Side-chain substitutions in a minibinder against the RimM PRC barrel domain

The starting design was a helical, 85-residue minibinder against the PRC barrel domain of ribosome maturation factor RimM from Leuconostoc mesenteroides subsp. mesenteroides. Structures and binding effects alike were evaluated by computer, not measured.

Target sequence: DDQYYYDEIIDSTVVDLDGNKIGVVKEIMETGANDVWIVQRDGQSDALIPMIDDVVKSVDVDAKLITIDALEGL

Starting binder: QSFRTRLDRFKTPEARKAEVARRNRLVEEQIAKALEQADKGNYSSAEHHLHIAGAIQNSIDPNMQRIRDLTASVVAQEEAAKANQ

Backbone model:
């Protein structure tokens, strides 16, 4: 069950567990499995983040802040 | 009102074809990243990229998910058979 609206996630800042900025969510791709968040990064290709509990650790809709457990080589 | 991008929301054949092409490109990019990470020994990162590629591919061809699920089941049966020998 999806508990977030598009506008609550789009434009949210994505940070890793250490608080380092990864980028800003620009799109939510629905795949029929888990959703994939497309995160725009400064001077780098987009990062694709699967919406699964092992990766997405918190979503603060008021702060527009998403915390993920980012693996090396993202 | 849905806030997600789905293939069935592209009403014209041209729009749907363009989105399928985009998703195929993203799948190829994730596979390339997975191979790059595996070459560096970053196997967890490589597996993550392949997970993403599989999810996107599933939106284009749902039989791929079915094939993957069956493959995992067969591998588990093989491992169980070896453990009983």
């Amino acid at each position: 069950d999806d508990q977030y609206y598009y506008d609550e996630i789009i434009d949210s800042t994505v940070v890793d567990l250490d608080g380092n900025k990864i980028g800003v969510v620009k799109e939510i791709m629905e795949t029929g499995a888990n959703d994939v968040w497309i995160v725009q990064r400064d001077g780098q290709s987009d990062a694709l983040i699967p919406m699964i509990d092992d990766v997405v650790k918190s979503v603060d809709v008021d702060a527009k802040l998403i915390t993920i457990d980012a693996l090396e080589g993202l | 009102q849905s806030f997600r991008t789905r293939l069935d929301r592209f009403k014209t054949p041209e729009a749907r074809k363009a989105e399928v092409a985009r998703r195929n490109r993203l799948v190829e990019e994730q596979i390339a990243k997975a191979l790059e990470q595996a070459d560096k020994g970053n196997y967890s990162s490589a597996e993550h990229h392949l997970h993403i590629a599989g999810a996107i591919q599933n939106s284009i061809d749902p039989n791929m998910q079915r094939i993957r699920d069956l493959t995992a089941s067969v591998v588990a049966q093989e491992e169980a058979a070896k453990a009983n020998q």

The binder's third helix lay across the target, with His48, His49, His51 and Ile52 over a largely nonpolar patch formed by target Leu48, Pro50, Val55, Leu71 and Leu74. The far end of that helix met the loop around target Thr31. From helix 2, Arg22 formed a salt bridge with target Glu27 and Arg23 rested on target Met29, while binder Arg4 and Arg6 paired with target Glu30. All substitutions below were in the binder.

1. Changing arginine 22 to glutamine, in helix 2, decreased predicted affinity. Arginine had paired with Glu27 on a target strand, and neutral glutamine cannot form that salt bridge. The lost charge is a plausible cause, although the candidate could not be placed reliably on the target.

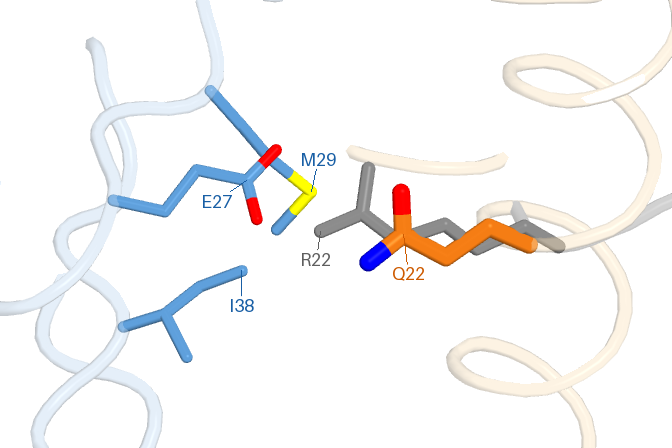
Arginine 22 to glutamine near target Glu27, Met29 and Ile38, with the old side chain gray, the new one orange and target residues blue. In every panel, a dashed line is a polar contact in that particular model; some don't hold up in repeat predictions, and the text doesn't count them.

2. A candidate combining glutamine 30 to methionine, isoleucine 56 to tryptophan and serine 59 to arginine ranked far worse than the start. The original residues had touched target Leu48, Met29 and Thr31, respectively. No dependable binding geometry emerged. Two much larger side chains on helix 3 may have crowded the interface, but no substitution was tested alone.

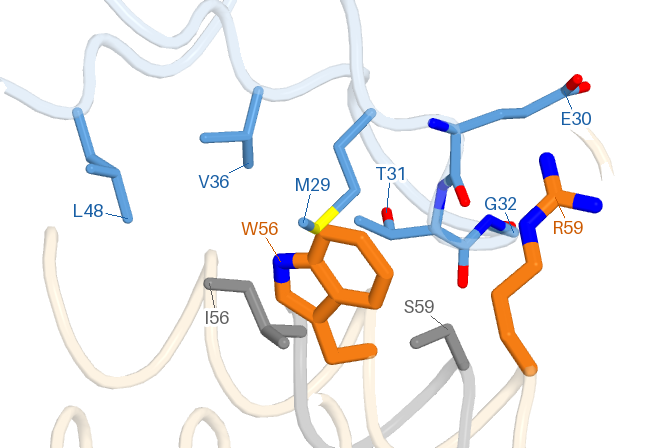
Isoleucine 56 to tryptophan and serine 59 to arginine, laid onto the earlier pose beside target Met29, Thr31 and Leu48.

3. With arginine 23 to alanine and lysine 33 to arginine, both in helix 2, the design came out behind in the prediction. Arg23 had covered target Met29 and hydrogen-bonded to the backbone of target Glu30, jobs for which alanine is poorly equipped. Position 33 stayed positive, so its possible repulsion from target Arg41 presumably remained. The new arrangement was too uncertain to confirm either idea.

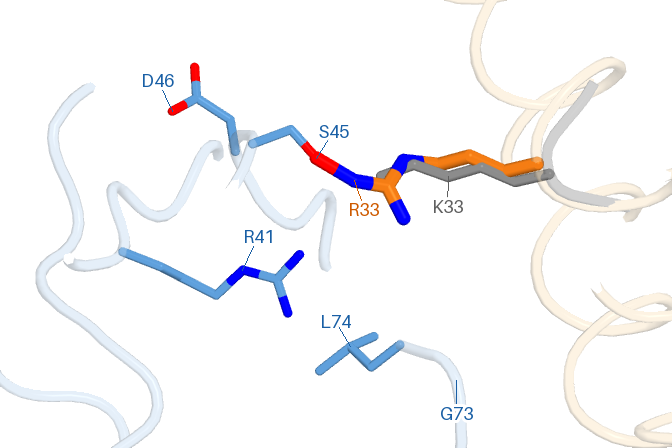
Lysine 33 to arginine, with target Arg41, Asp46 and Gly73.

4. Threonine 5 to asparagine plus histidine 51 to tyrosine left predicted affinity about where it started. In the N-terminal loop, Thr5 had made backbone hydrogen bonds with target Ile28 and Glu30, whereas Asn5 bonded to target Glu27. Tyr51 kept histidine's contacts with target Asn34 and Pro50 and also reached target Ile52. Neither substitution was carried forward.

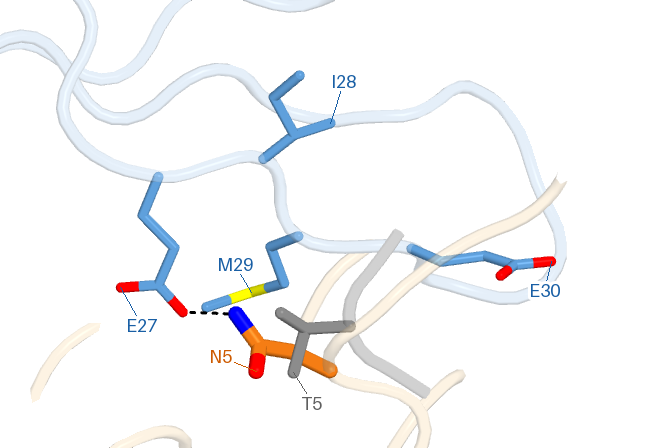
Threonine 5 to asparagine alongside target Glu27 through Glu30.

5. Histidine 48 to isoleucine together with alanine 55 to serine increased predicted affinity greatly. Ile48 sat against target Pro50 and Val55, giving up histidine's contact with target Leu71, and Ser55 lay on target Thr31 as alanine had. Elsewhere, binder Asn42 gained contact with target Glu72, and binder Lys33 no longer sat near target Arg41. A branched hydrocarbon probably suits the nonpolar patch better than imidazole does, though the credit belongs to the pair. This became the best design so far.

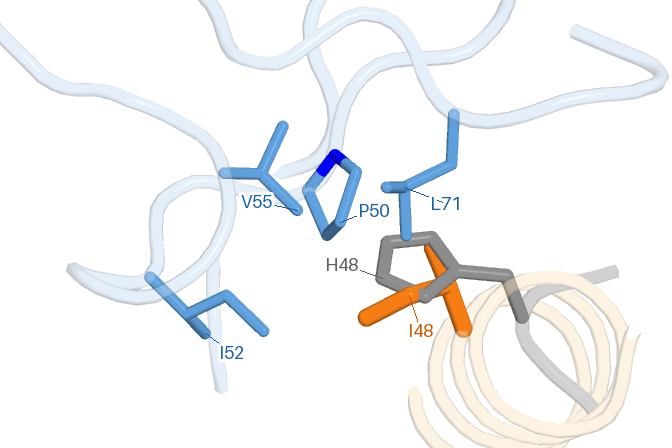
Histidine 48 to isoleucine among target Pro50, Ile52, Val55 and Leu71.

6. Against that new baseline, serine 2 to aspartate, arginine 23 to tyrosine and asparagine 58 to leucine ranked far worse. Position 2 had no lasting contact either way. Tyr23 still covered target Met29 but lost the hydrogen bond to the Glu30 backbone. Leu58 only grazed target Gly32 and Ala33, where asparagine had bonded to the Thr31 backbone. Binder Ser59 lost its backbone bond too, suggesting a loosened hold on this target loop.

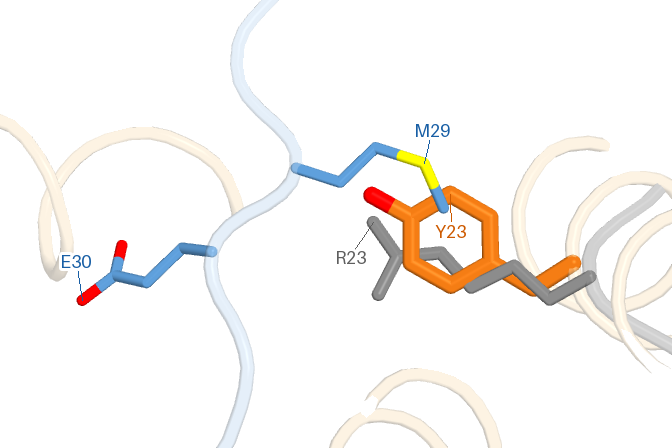
Arginine 23 to tyrosine beside target Met29 and Glu30.

7. The candidate carrying glutamate 19 to aspartate, isoleucine 48 to asparagine and isoleucine 56 to valine was expected to be a much weaker binder. Asp19 withdrew from the like-charged target Glu27, and Val56 still touched target Met29. Asn48, however, traded target Pro50 and Val55 for Leu71. A polar amide in that hydrophobic patch is the likeliest culprit, though it was not isolated.

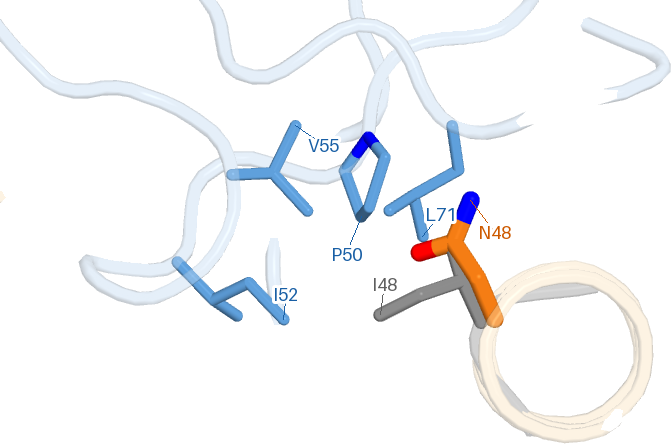
Isoleucine 48 to asparagine, with target Pro50, Val55 and Leu71.

8. Arginine 6 to tryptophan with isoleucine 52 to arginine came out far behind in the prediction. Arg6 in helix 1 had leaned on target Glu30, and binder Ile52 had nestled among target Val36, Leu48 and Pro50. The new complex could not be modelled with confidence, but forcing a long, charged side chain into that nonpolar site would probably be costly.

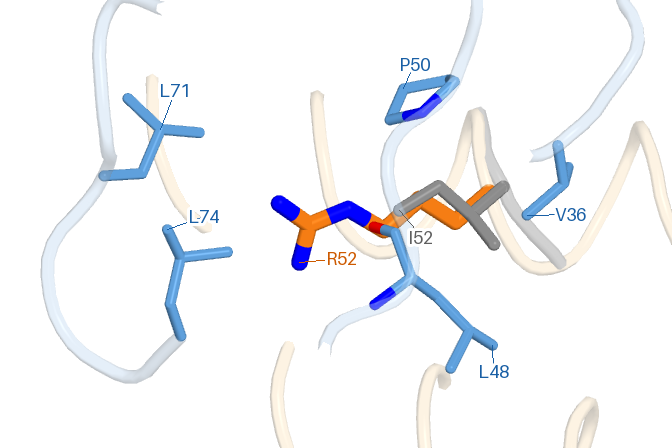
Isoleucine 52 to arginine, facing target Val36, Leu48 and Pro50.

9. Changing arginine 4 to valine made no appreciable difference to predicted affinity, and it was not kept. Valine gave up the salt bridge with target Glu30 but still touched that residue and also reached target Tyr6. Binder Thr5 regained a backbone bond to target Glu30. Either the salt bridge contributed little or these contacts compensated.

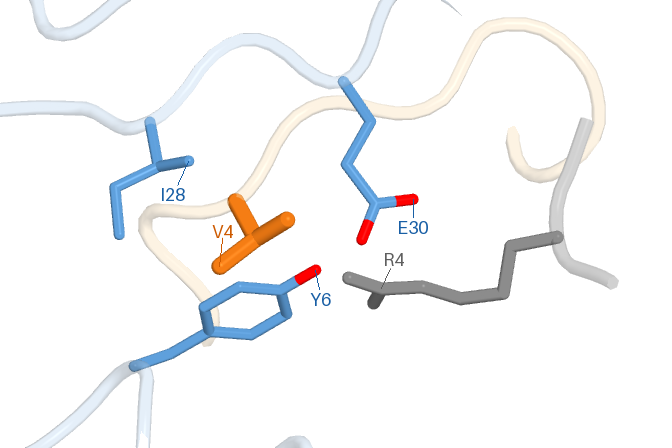
Arginine 4 to valine near target Tyr6, Ile28 and Glu30, with the old binder laid onto the new pose.

10. When arginine 4 to aspartate was paired with arginine 22 to tyrosine, predicted affinity decreased. Both salt bridges disappeared: Asp4 put negative charge beside target Glu30, and Tyr22 merely brushed target Met29 instead of pairing with Glu27. Binder His49 also lost its hydrogen bond to target Gly73. The result fit the first candidate's suggestion that Arg22 matters.

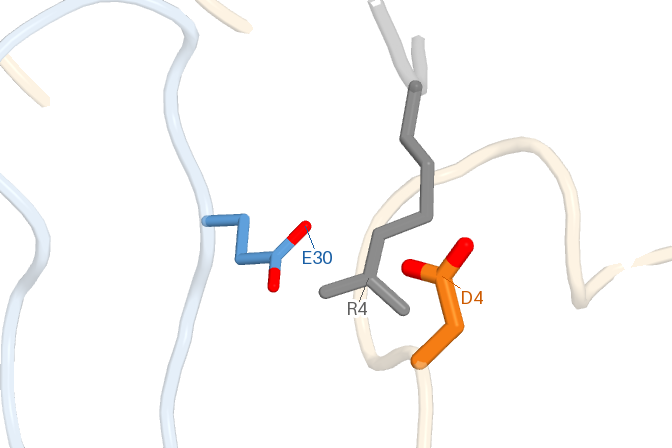
Arginine 4 to aspartate by target Glu30, with the old binder superimposed on the new pose.

11. Arginine 4 to aspartate, this time with isoleucine 52 to valine, ranked about level with the best design so far and was not adopted. Asp4 again sat near target Glu30, while the smaller Val52 preserved the contacts with target Val36, Leu48 and Pro50. Unless the effects cancelled, both were tolerated, which points to position 22 as the previous candidate's problem.

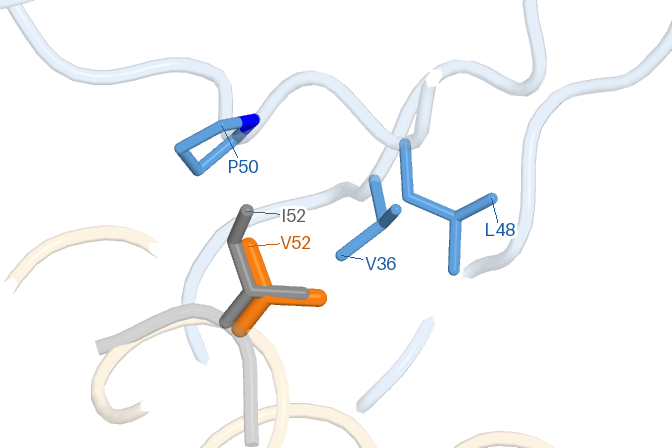
Isoleucine 52 to valine against target Val36, Leu48 and Pro50.

12. Combining glutamate 19 to asparagine, arginine 22 to serine and serine 59 to alanine lowered predicted affinity sharply. This removed a like charge near target Glu27, but also the salt bridge to it and the hydroxyl of a serine resting on target Thr31. Losing Arg22 may again have contributed, although no trustworthy pose was available to explain the size of the drop.

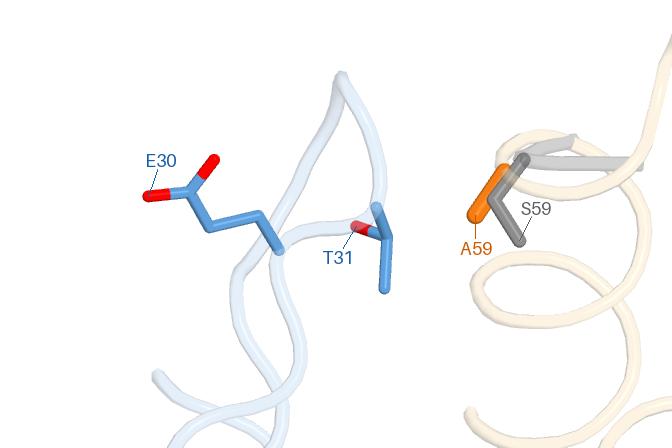
Serine 59 to alanine next to target Glu30 and Thr31.

13. Glutamine 37 to histidine, in helix 2, ranked worse. Glutamine had lain against target Glu72. Histidine instead contacted target Gly73 and hydrogen-bonded to its backbone, while binder His49 lost its own bond there. The two histidines may have competed for the same partner.

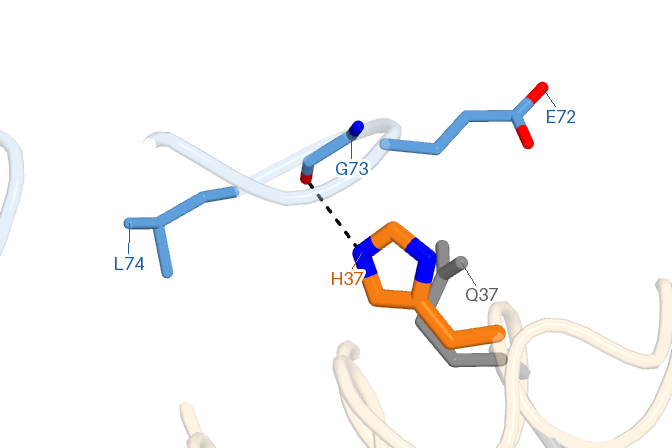
Glutamine 37 to histidine near target Glu72, Gly73 and Leu74.

14. On its own, histidine 51 to tyrosine left predicted affinity essentially unchanged. Tyrosine retained the hydrogen bond to target Asn34 and the contact with target Ile52, and added one with Pro50. As in candidate 4, the larger ring brought no evident benefit, so histidine stayed.

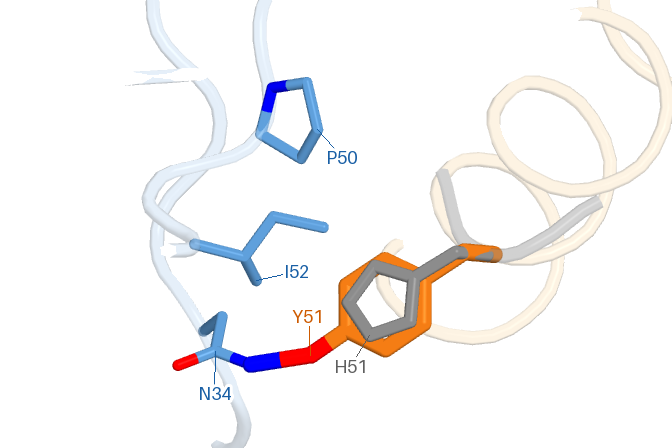
Histidine 51 to tyrosine, with target Asn34, Pro50 and Ile52.

15. Serine 55 to threonine, in helix 3, was expected to give a weaker binder. Threonine stayed against target Thr31 and added hydrogen bonds to it and to the target Asn34 backbone. However, the backbone bond between binder Ser59 and target Thr31 disappeared. The extra methyl group may have shifted a closely fitting loop, outweighing the new bonds.

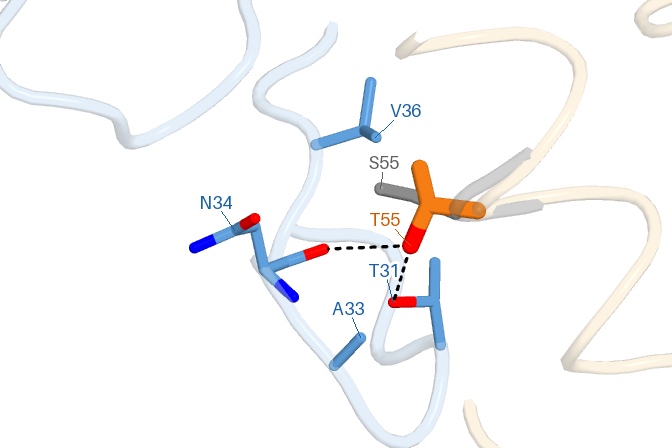
Serine 55 to threonine beside target Thr31, Ala33, Asn34 and Val36.

16. Taking arginine 68 to leucine, in helix 4, put the candidate behind in the prediction. Arginine had only skimmed target Thr31 and Gly32, and leucine made no persistent contact. Binder Arg6 also came away from target Glu30. These peripheral changes do not clearly explain the result, though positive charge might help near this acidic target.

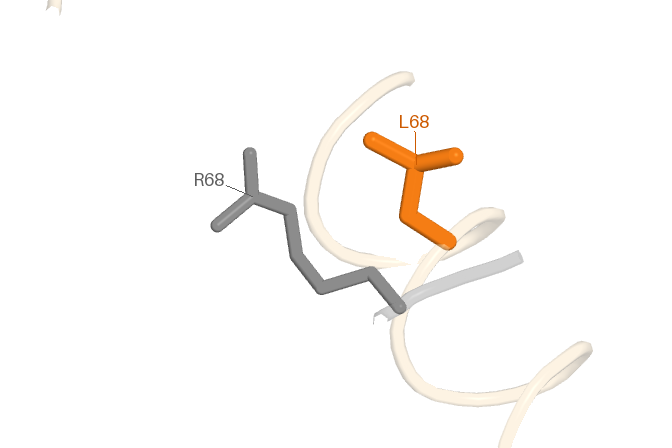
Arginine 68 to leucine, with the old binder laid onto the new pose and no target residue close enough to draw.

17. After changing serine 45 to glutamate, predicted affinity fell. Serine, early in helix 3, had hydrogen-bonded to the backbone of target Glu72. Glutamate touched target Leu71 and Glu72 but replaced that bond with a close approach of two negative charges, a probable penalty. Binder Asn42 lost its contact with target Glu72 as well.

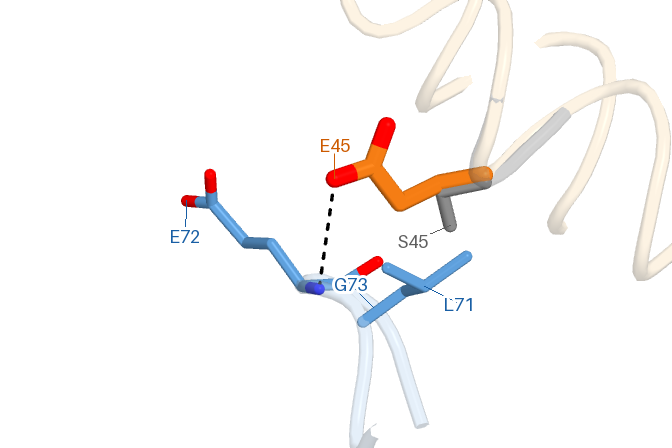
Serine 45 to glutamate by target Leu71, Glu72 and Gly73.

18. Histidine 49 to phenylalanine came out ahead in the prediction. Histidine's hydrogen bond to the target Gly73 backbone gave way to packing against target Leu71, Gly73 and Leu74, and binder Lys33 now bonded to that backbone. The nonpolar ring presumably suited the leucines while lysine took over the polar role. Phe49 was carried forward in the best design so far.

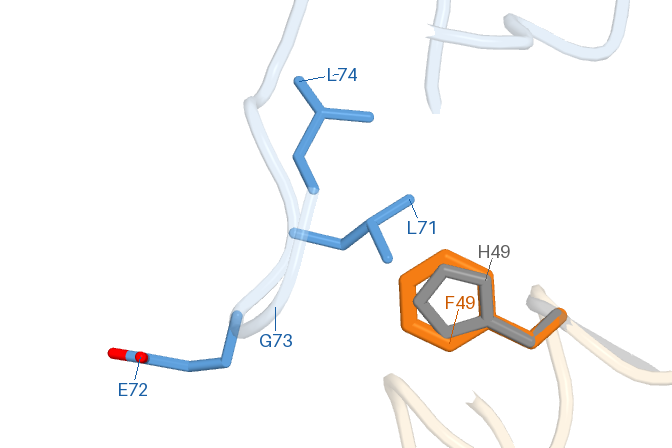
Histidine 49 to phenylalanine along target Leu71 through Leu74.

19. Adding leucine 7 to alanine, alanine 15 to glutamate and histidine 51 to leucine increased predicted affinity, and all three were kept. Positions 7 and 15 had no stable target contact before or after. Leu51 gave up the hydrogen bond to target Asn34 and lay against both target Pro50 and Ile52. Binder Asn58 gained contact with target Ala33, while binder Thr5 and Arg6 lost interactions with target Glu30. Better hydrophobic fit at 51 is a reasonable reading, but the other substitutions could have acted indirectly.

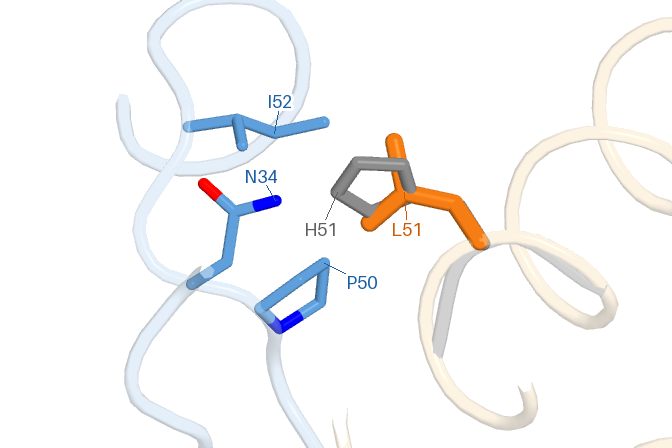
Histidine 51 to leucine near target Asn34, Pro50 and Ile52.

Candidate 19 was the best design overall and was expected to be a much stronger binder than the start, with a confidently predicted interface. It carried Ala7, Glu15, Ile48, Phe49, Leu51 and Ser55.

Final binder: QSFRTRADRFKTPEERKAEVARRNRLVEEQIAKALEQADKGNYSSAEIFLLIAGSIQNSIDPNMQRIRDLTASVVAQEEAAKANQ

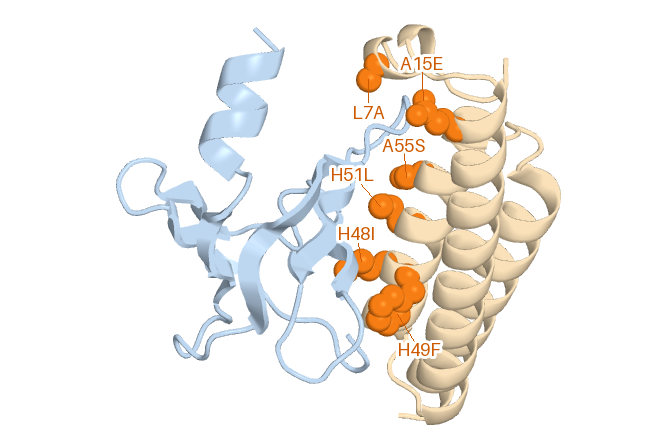
The final complex, with the target pale blue, the binder pale orange and side chains that differ from the start as orange spheres.

For this target, the predictions favor a hydrophobic face on binder helix 3. That means isoleucine at 48 against target Val55 and Leu71, phenylalanine at 49 against target Leu71 and Gly73, and leucine at 51 against target Pro50 and Ile52. Binder position 52 suits isoleucine, or apparently valine, over target Val36, Leu48 and Pro50. Of the substitutions kept, only Phe49 was tested alone.

Around that face, the predictions favor keeping binder Arg22 for target Glu27, Arg23 for target Met29 and the Glu30 backbone, Ser45 for the target Glu72 backbone, and Asn58 for the target Thr31 backbone. They also support retaining binder Gln37, Ile56 and Arg68, with small residues at 55 and 59, although the evidence for 23, 56, 58 and 59 comes only from combined substitutions. Binder position 4 appears permissive. The changes to avoid are polar or charged residues at 48 and 52, extra bulk against the target's Thr31 loop, an acid beside target Glu72, and new hydrogen bonds that come at the expense of existing ones.